Recognition of Protein CsiD by a nanobody

A phenylalanine set in a helix, among small aliphatic, polar and acidic neighbours, is the most distinctive residue of this site on Protein CsiD from Gammaproteobacteria.

Target sequence: MNSDNSDSYLRQPHRVMELHNDGTYVEEDTDFNLMLKIDEQNMEGGNSLLLHLDDWEDLEKFSTHPLAFRDIRWAVPPSKNISKETYHPVFDTDVNGDLITSYIDQFAQPANFEEGVWLSELGESFESSKGIQSIRVPVGSFLLINNHMWLHGRDKFTPHEGLRRELMRQRGYFTHKKTLRKPRQ

Starting nanobody (VHH): QVQLVESGGGSVQPGGSLRLSCVVSGYGYSIPSMGWFRQVPGKGLEWVSGIETSDGSTYYADSVKGRFTISQDNAKNTVYLQMNSLKPEDTAMYYCAALTRDLDTGRHRLYWGKGTQVTVSS

Co-folded model of the target and the binder:
Amino acid sequence: MNSDNSDSYLRQPHRVMELHNDGTYVEEDTDFNLMLKIDEQNMEGGNSLLLHLDDWEDLEKFSTHPLAFRDIRWAVPPSKNISKETYHPVFDTDVNGDLITSYIDQFAQPANFEEGVWLSELGESFESSKGIQSIRVPVGSFLLINNHMWLHGRDKFTPHEGLRRELMRQRGYFTHKKTLRKPRQ
Amino acid sequence: QVQLVESGGGSVQPGGSLRLSCVVSGYGYSIPSMGWFRQVPGKGLEWVSGIETSDGSTYYADSVKGRFTISQDNAKNTVYLQMNSLKPEDTAMYYCAALTRDLDTGRHRLYWGKGTQVTVSS
Repeated sequence: MNSDNSDSYLRQPHRVMELHNDGTYVEEDTDFNLMLKIDEQNMEGGNSLLLHLDDWEDLEKFSTHPLAFRDIRWAVPPSKNISKETYHPVFDTDVNGDLITSYIDQFAQPANFEEGVWLSELGESFESSKGIQSIRVPVGSFLLINNHMWLHGRDKFTPHEGLRRELMRQRGYFTHKKTLRKPRQ
Repeated sequence: QVQLVESGGGSVQPGGSLRLSCVVSGYGYSIPSMGWFRQVPGKGLEWVSGIETSDGSTYYADSVKGRFTISQDNAKNTVYLQMNSLKPEDTAMYYCAALTRDLDTGRHRLYWGKGTQVTVSS
């Protein structure tokens, strides 16, 4: 049954944060993601999850699908304080011709059943890949990720009163080169 | 948990009509987008029709356009497939499917009913 809080699925911090790329709905490209672990106490679970496209078993299957390079609508719910929609494919190529992705299921808005089926299968394939790496980042350490060729997420964790976890995140692009992806509309 | 229950299948002569129903329950985030697939034994699933719950848009495979009509009754959480001018090649197991966000992960996921048989023969 629907509730007045239609985006409540976005407010479940202890659940797995499934694999995605950052920046699918902003005007600037996100070439890298930097995550610094500032504090972590009494943490059970919550490892960083990483998947490089070259380690994903089903890359060819999905990147050659008719929908791979067709625009998908990506919309942020109004409660996220960003009232935008963007249209771009899941797959693209960088300036060197290498495959890249821009994908986050949380904001995907399939236009029809065909797109929805494909997105559902895509997400299942990412999340079941044996190429996923699980990494615990020590306090005071950071991860620097190529946001175009790596999907990232976070494993589930057990919420309790003594749990402390603090990350600093930075996103950006390389200003001395053209963007790796065409500007979004 | 999302559950789908199809009904309305049966046997009919060519040129006849049937109306399939699919009742959906157990979704938590939004009313599912709904669709119908069919499968002839020994062949893959074939998409038949879909309806987008947000704006009521309907979509059809070319093989059924003009003969089949998908509709919904949101108050009853039910999707219908009106099948007219049935042909022997429409004989198949018909499955209702729901596209909605999973309660545990929030990811778009496709849920299936158990199917209802449609047989068109003289």

Numbering runs sequentially along each chain and follows no antibody scheme. The structures and binding verdicts here are all predictions, with no measured affinity behind them. Each mutant is compared with the reference, meaning the best design so far. At first this is the starting nanobody, which cannot be placed on the target with confidence.

1. Y59H exchanges a tyrosine in the binder's CDR2, which has no established target partner, for a smaller, more polar ring. The predicted verdict on binding: worsened. The mutant's placement is also uncertain, so contacts cannot explain the result, and the swap is dropped.

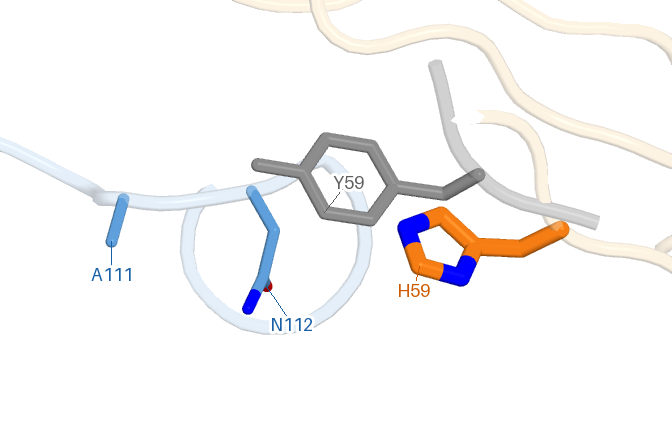
Y59H beside target Ala111 and Asn112, with the old side chain gray, the new one orange and the target's residues blue. Only one of the repeated predictions is pictured each time, with dashes for its possible hydrogen bonds; a bond that most other predictions lack is treated as absent in the text.

2. Y27H+G106F shrinks an aromatic ring in CDR1 and adds one in CDR3, at positions with no assignable contacts. This variant is entered as an impaired binder in the prediction. No reliable binding geometry emerges, and neither swap can be blamed alone.

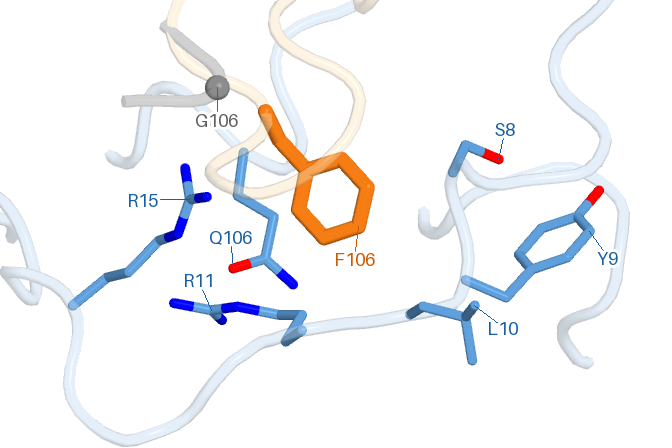
G106F with nearby target residues, including Ser8, Tyr9, Arg15 and Gln106.

3. Y27I replaces the same unplaced CDR1 tyrosine with a branched aliphatic residue. The binder's modelled hold on the target is weaker, and its position remains unresolved. Both mutants lacking Tyr27 fare worse, which hints that the tyrosine is useful without showing why.

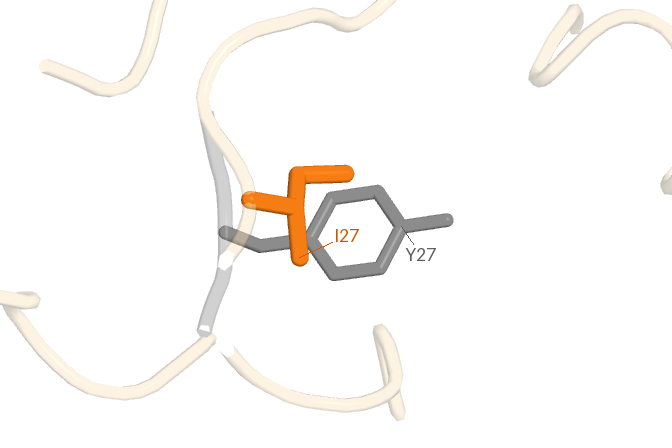
Y27I, with the old binder laid onto the new pose and no target residue near enough to draw.

4. A98V enlarges an alanine at the base of CDR3 whose surroundings in a complex are unknown. The computed call on binding is unfavorable. There is no dependable interface to inspect, though a branched side chain might crowd the foot of the loop.

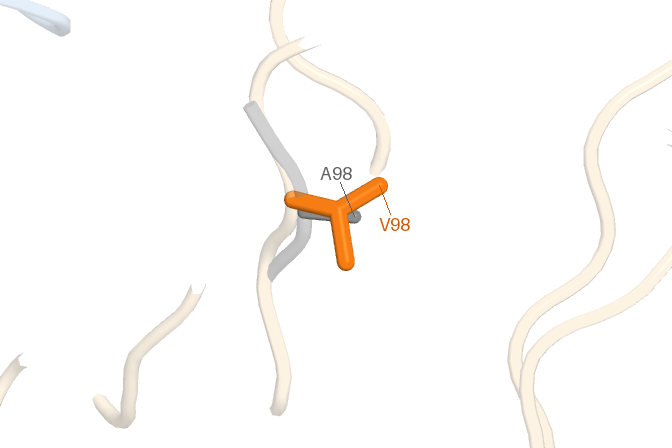
A98V, with no target residue near enough to draw.

5. L99I moves the branch point of a CDR3 leucine, as yet without known partners, closer to the backbone. Carrying it, the nanobody is expected to bind more weakly than the reference. Its docking stays uncertain and offers no explanation.

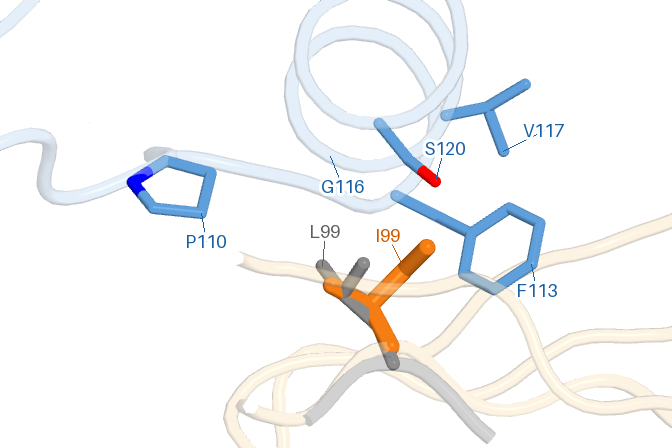
L99I with target Pro110, Phe113, Gly116, Val117 and Ser120.

6. A98Q+G106V enlarges two small CDR3 residues, neither with defined contacts. The binding verdict, as modelled: worsened. Again no trustworthy complex appears. Every mutant that adds bulk at binder position 98 or 106 loses ground, suggesting that small residues suit the loop, although Gly106 is never changed alone.

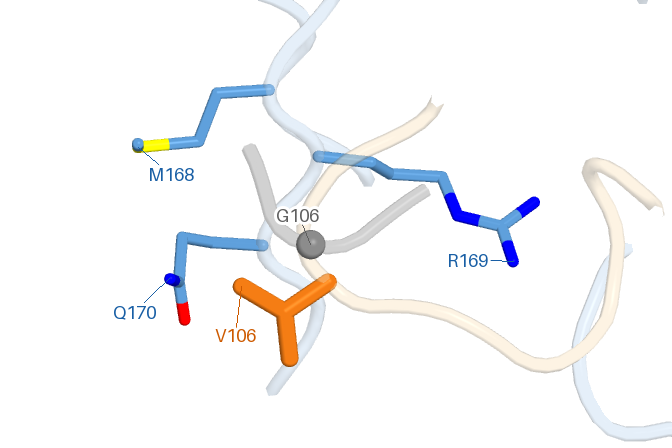
G106V near target Met168, Arg169 and Gln170, with the old binder laid onto the new pose.

7. D104H removes a negative charge from CDR3, where the aspartate has no identifiable partner so far. The entry for this variant reads: predicted impaired binder. Its placement is too doubtful to supply a reason, and the starting nanobody is still the reference.

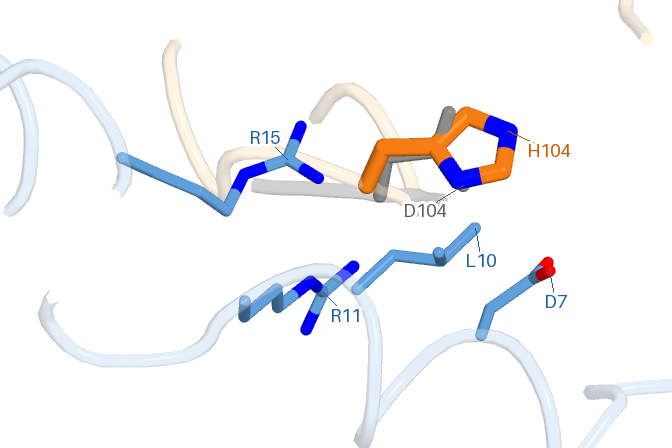
D104H near target Asp7, Leu10, Arg11 and Arg15, with the old binder laid onto the new pose.

8. L99V+R109K trims two CDR3 side chains with no settled contacts, keeping one hydrophobic and the other positive. In this variant the predicted hold on the target is far stronger. A defined complex now appears, in which binder Val99 rests against target Phe113, Gly116 and Val117, while binder Lys109 only grazes target Ser120. The glycine leaves a shallow spot on the helix that plausibly fits valine better than the larger leucine or isoleucine. The swaps arrive together, however, so neither earns sole credit. Both are carried forward.

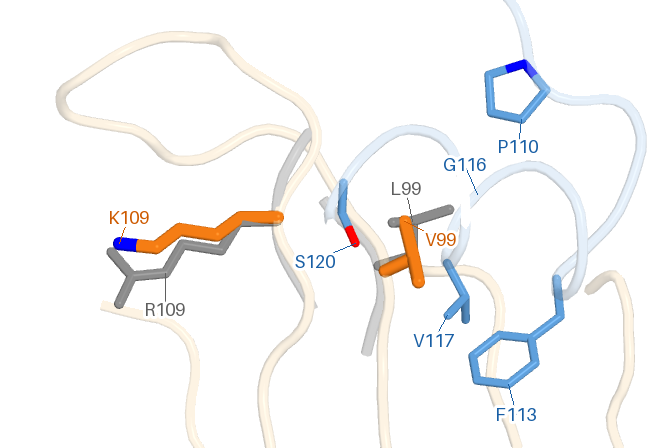
L99V+R109K with target Pro110, Phe113, Gly116, Val117 and Ser120.

9. Y59K puts a flexible cation in place of the CDR2 tyrosine, which now lies against target Asn112. The computed effect on binding is favorable. Lys59 makes only glancing contact with target Asn112 and Glu114, and elsewhere binder Asp104 gains a salt bridge to target Arg15. A full positive charge near Glu114 may offer what tyrosine and the mostly neutral histidine do not, though histidine was tried in a different background. This mutant becomes the reference.

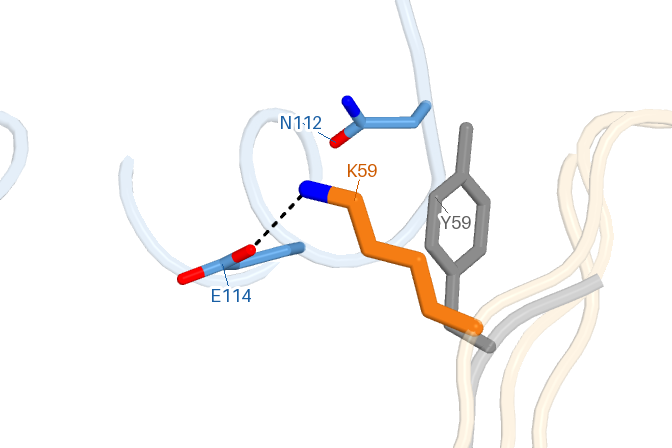
Y59K with target Asn112 and Glu114.

10. M34F substitutes a rigid ring for a CDR1 methionine that just brushes target Phe113. With this swap, the nanobody is expected to be a far weaker binder than the reference. Phe34 still only brushes that residue. Binder Trp47 loses its packing with target Phe113, binder Tyr29 leaves target Asp4, and the salt bridge to target Arg15 breaks, while the backbone of binder His108 gains a hydrogen bond to target Ser120. Position 34 usually points into a nanobody's core, so the ring probably distorts the binding face from within. Met34 stays.

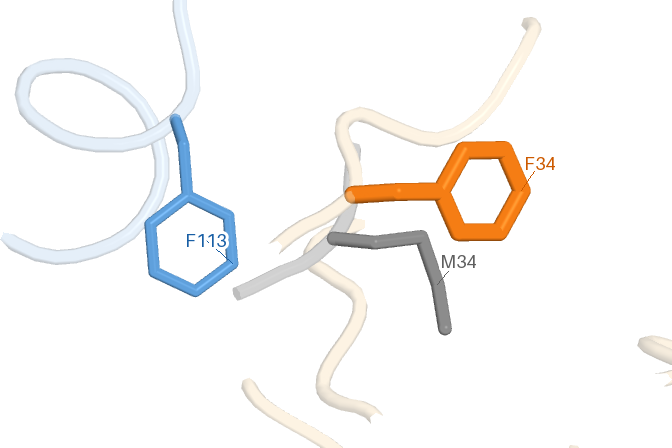
M34F with target Phe113.

11. L110S replaces a CDR3 leucine that leans on target Val117 with a small hydroxyl-bearing residue. The predicted verdict: greatly improved binding. Ser110 hydrogen-bonds to target Ser120, and binder Phe37 takes up contact with Val117. Binder Glu52 gains a hydrogen bond to the backbone of target Phe113, and binder Thr105 meets target Arg15. In exchange, binder Tyr29 parts from target Asp4 and Ser6, and binder Ser33 stops packing against Phe113. Serine likely supplies a polar partner for Ser120 while letting the framework approach the helix. The swap is kept.

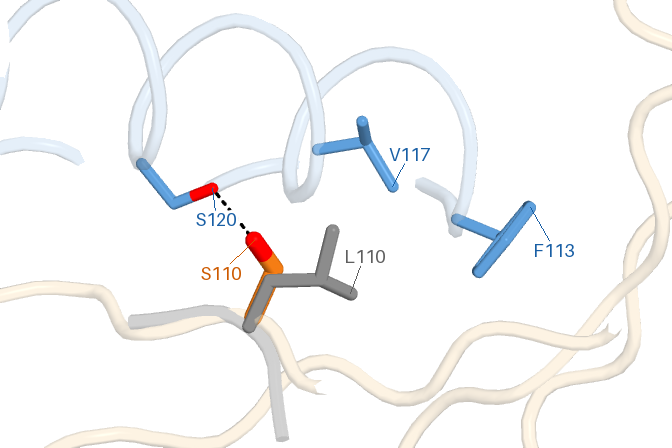
L110S with target Phe113, Val117 and Ser120.

12. V99Q introduces a longer, polar side chain where the binder's valine touches target Phe113, Gly116 and Val117. The prediction enters this variant as an impaired binder. Gln99 retains Gly116 and Val117 but loses Phe113. Binder Thr105 gives up its contacts with target Arg15 and Gln106, and binder Arg107 its salt bridge to target Asp105. New contacts from binder Ser33, Asp104 and His108 do not appear to compensate. Taken with leucine and isoleucine, the result suggests a spot suited to something both compact and apolar. Val99 is retained.

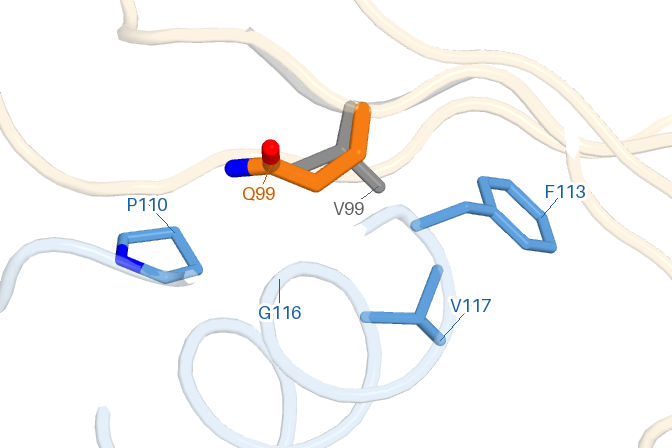
V99Q with target Pro110, Phe113, Gly116 and Val117.

13. G35W places the largest side chain at a CDR1 glycine that lies just within reach of target Phe113. The binder's computed hold is far weaker. Trp35 does press against target Asn112 and Phe113, but the whole nanobody shifts. Binder Phe37 loses target Val117, and binder Trp47 loses target Phe113 and Glu114, although binder Tyr29 and Arg101 find new contacts. The glycine probably provides room for the target's ring, and filling that room displaces the framework. The swap is discarded.

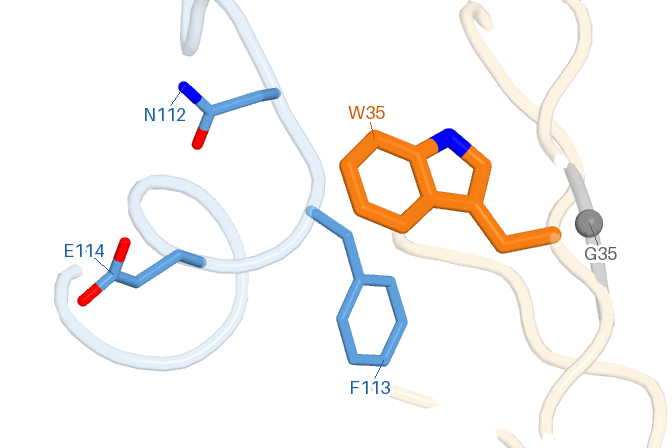
G35W with target Asn112, Phe113 and Glu114, the old binder laid onto the new pose.

14. H108I makes a polar CDR3 position aliphatic. The histidine hydrogen-bonds to target Asp105 and the backbone of target Ala108, and sits against target Ala108, Pro110 and Ser120. The modelled call on binding is favorable. Ile108 gives up the side-chain hydrogen bonds, keeps its backbone bond to Asp105 and the packing, and also reaches target Leu119. Binder Arg101 now bonds to the Asp105 backbone, and binder Lys109 forms a salt bridge with target Glu124. This largely apolar patch seems to suit isoleucine, with the arginine taking over part of the polar work. The swap joins the reference.

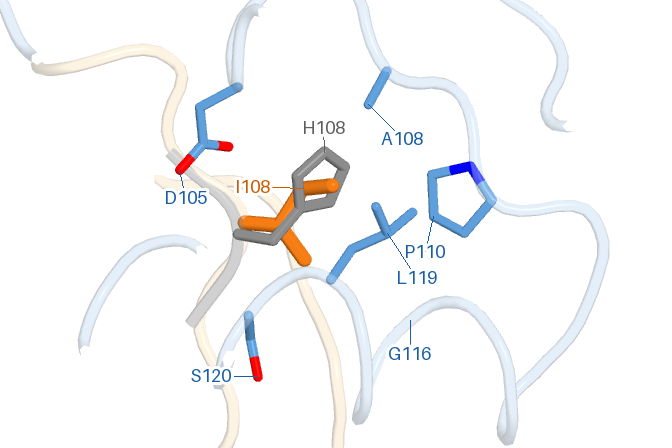
H108I with target Asp105, Ala108, Pro110, Gly116, Leu119 and Ser120.

15. R101L removes the CDR3 arginine that hydrogen-bonds to the target backbone at Asp105, Gln106 and Ala108. Carrying leucine, the nanobody is predicted to bind more weakly than the reference. Leu101 finds no lasting contact with the target, though the backbone of binder Ile108 gains a hydrogen bond to target Ser120. The likely cost is that a hydrocarbon side chain cannot donate hydrogen bonds to backbone carbonyls. The reference stands.

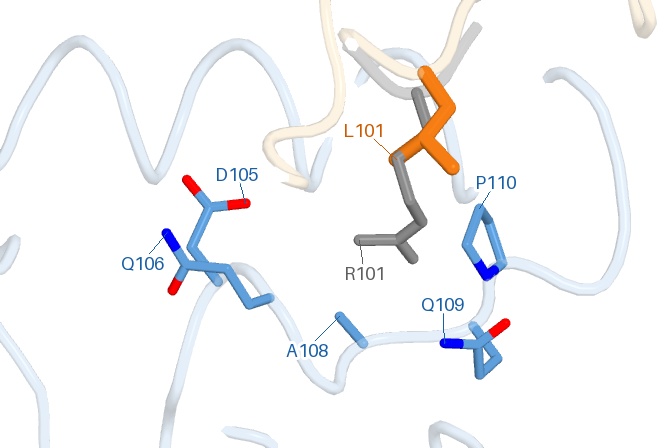
R101L with target Asp105, Gln106, Ala108, Gln109 and Pro110.

16. R101Y replaces the same backbone-binding arginine with an aromatic ring bearing a hydroxyl. The computed verdict on binding: worsened. Tyr101 merely skims target Ala108, Gln109 and Pro110, while binder Ser33 regains packing with target Phe113. Like leucine, tyrosine apparently cannot reproduce arginine's flexible reach and spread of donors, so Arg101 stays.

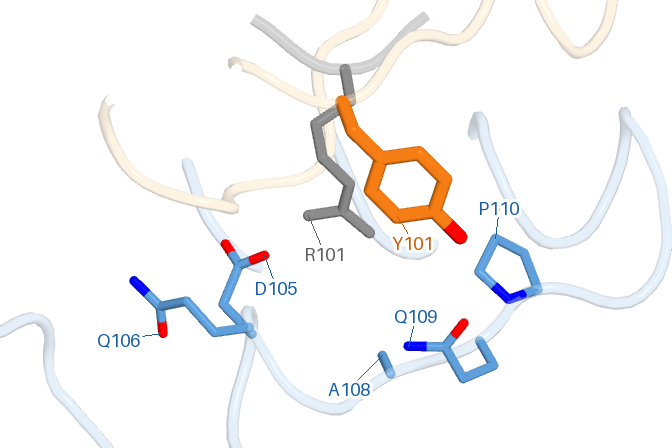
R101Y with target Asp105, Gln106, Ala108, Gln109 and Pro110.

The best design overall is mutant 14, which carries Y59K+L99V+H108I+R109K+L110S. It is predicted to bind far better than the starting nanobody, and its interface is modelled with confidence.

Final sequence: QVQLVESGGGSVQPGGSLRLSCVVSGYGYSIPSMGWFRQVPGKGLEWVSGIETSDGSTKYADSVKGRFTISQDNAKNTVYLQMNSLKPEDTAMYYCAAVTRDLDTGRIKSYWGKGTQVTVSS

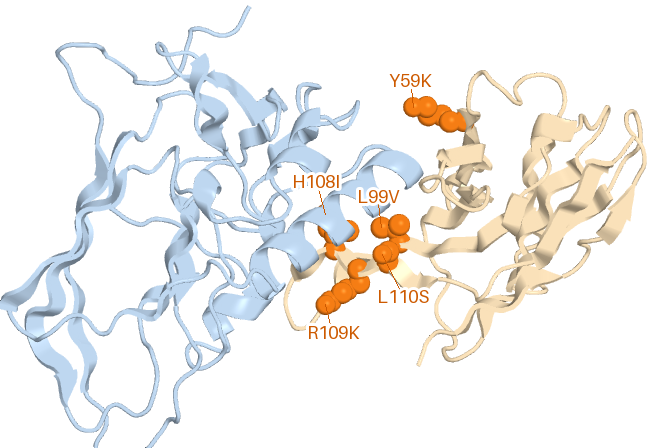
The whole final complex, with the target pale blue, the binder pale orange and the side chains that differ from the start as orange spheres.

The predictions favor a binder that surrounds target Phe113 and Val117 with a close-fitting apolar surface. Binder Phe37, Trp47, Ala97, Val99 and Trp112 provide it, with a compact side chain preferred at 99. An aliphatic residue at binder position 108 covers the neighbouring patch of target Ala108, Pro110 and Leu119.

Around this centre they favor matched polar groups. Binder Ser33 and Glu52 hydrogen-bond to the backbone of target Phe113, a small hydroxyl at binder position 110 meets target Ser120, and arginine at binder position 101 engages the target backbone at Asp105, Gln106 and Ala108. Positive side chains answer the acidic rim: in the final model, binder Lys59 pairs with target Glu114, binder Arg107 with target Asp105 and Glu124, and binder Lys109 with Glu124 as well.

The predictions disfavor aromatic bulk at binder positions 34 and 35, a longer polar residue at 99, and loss of the arginine at 101. With less structural support, they also argue for leaving binder Tyr27, Ala98, Asp104 and Gly106 as they are.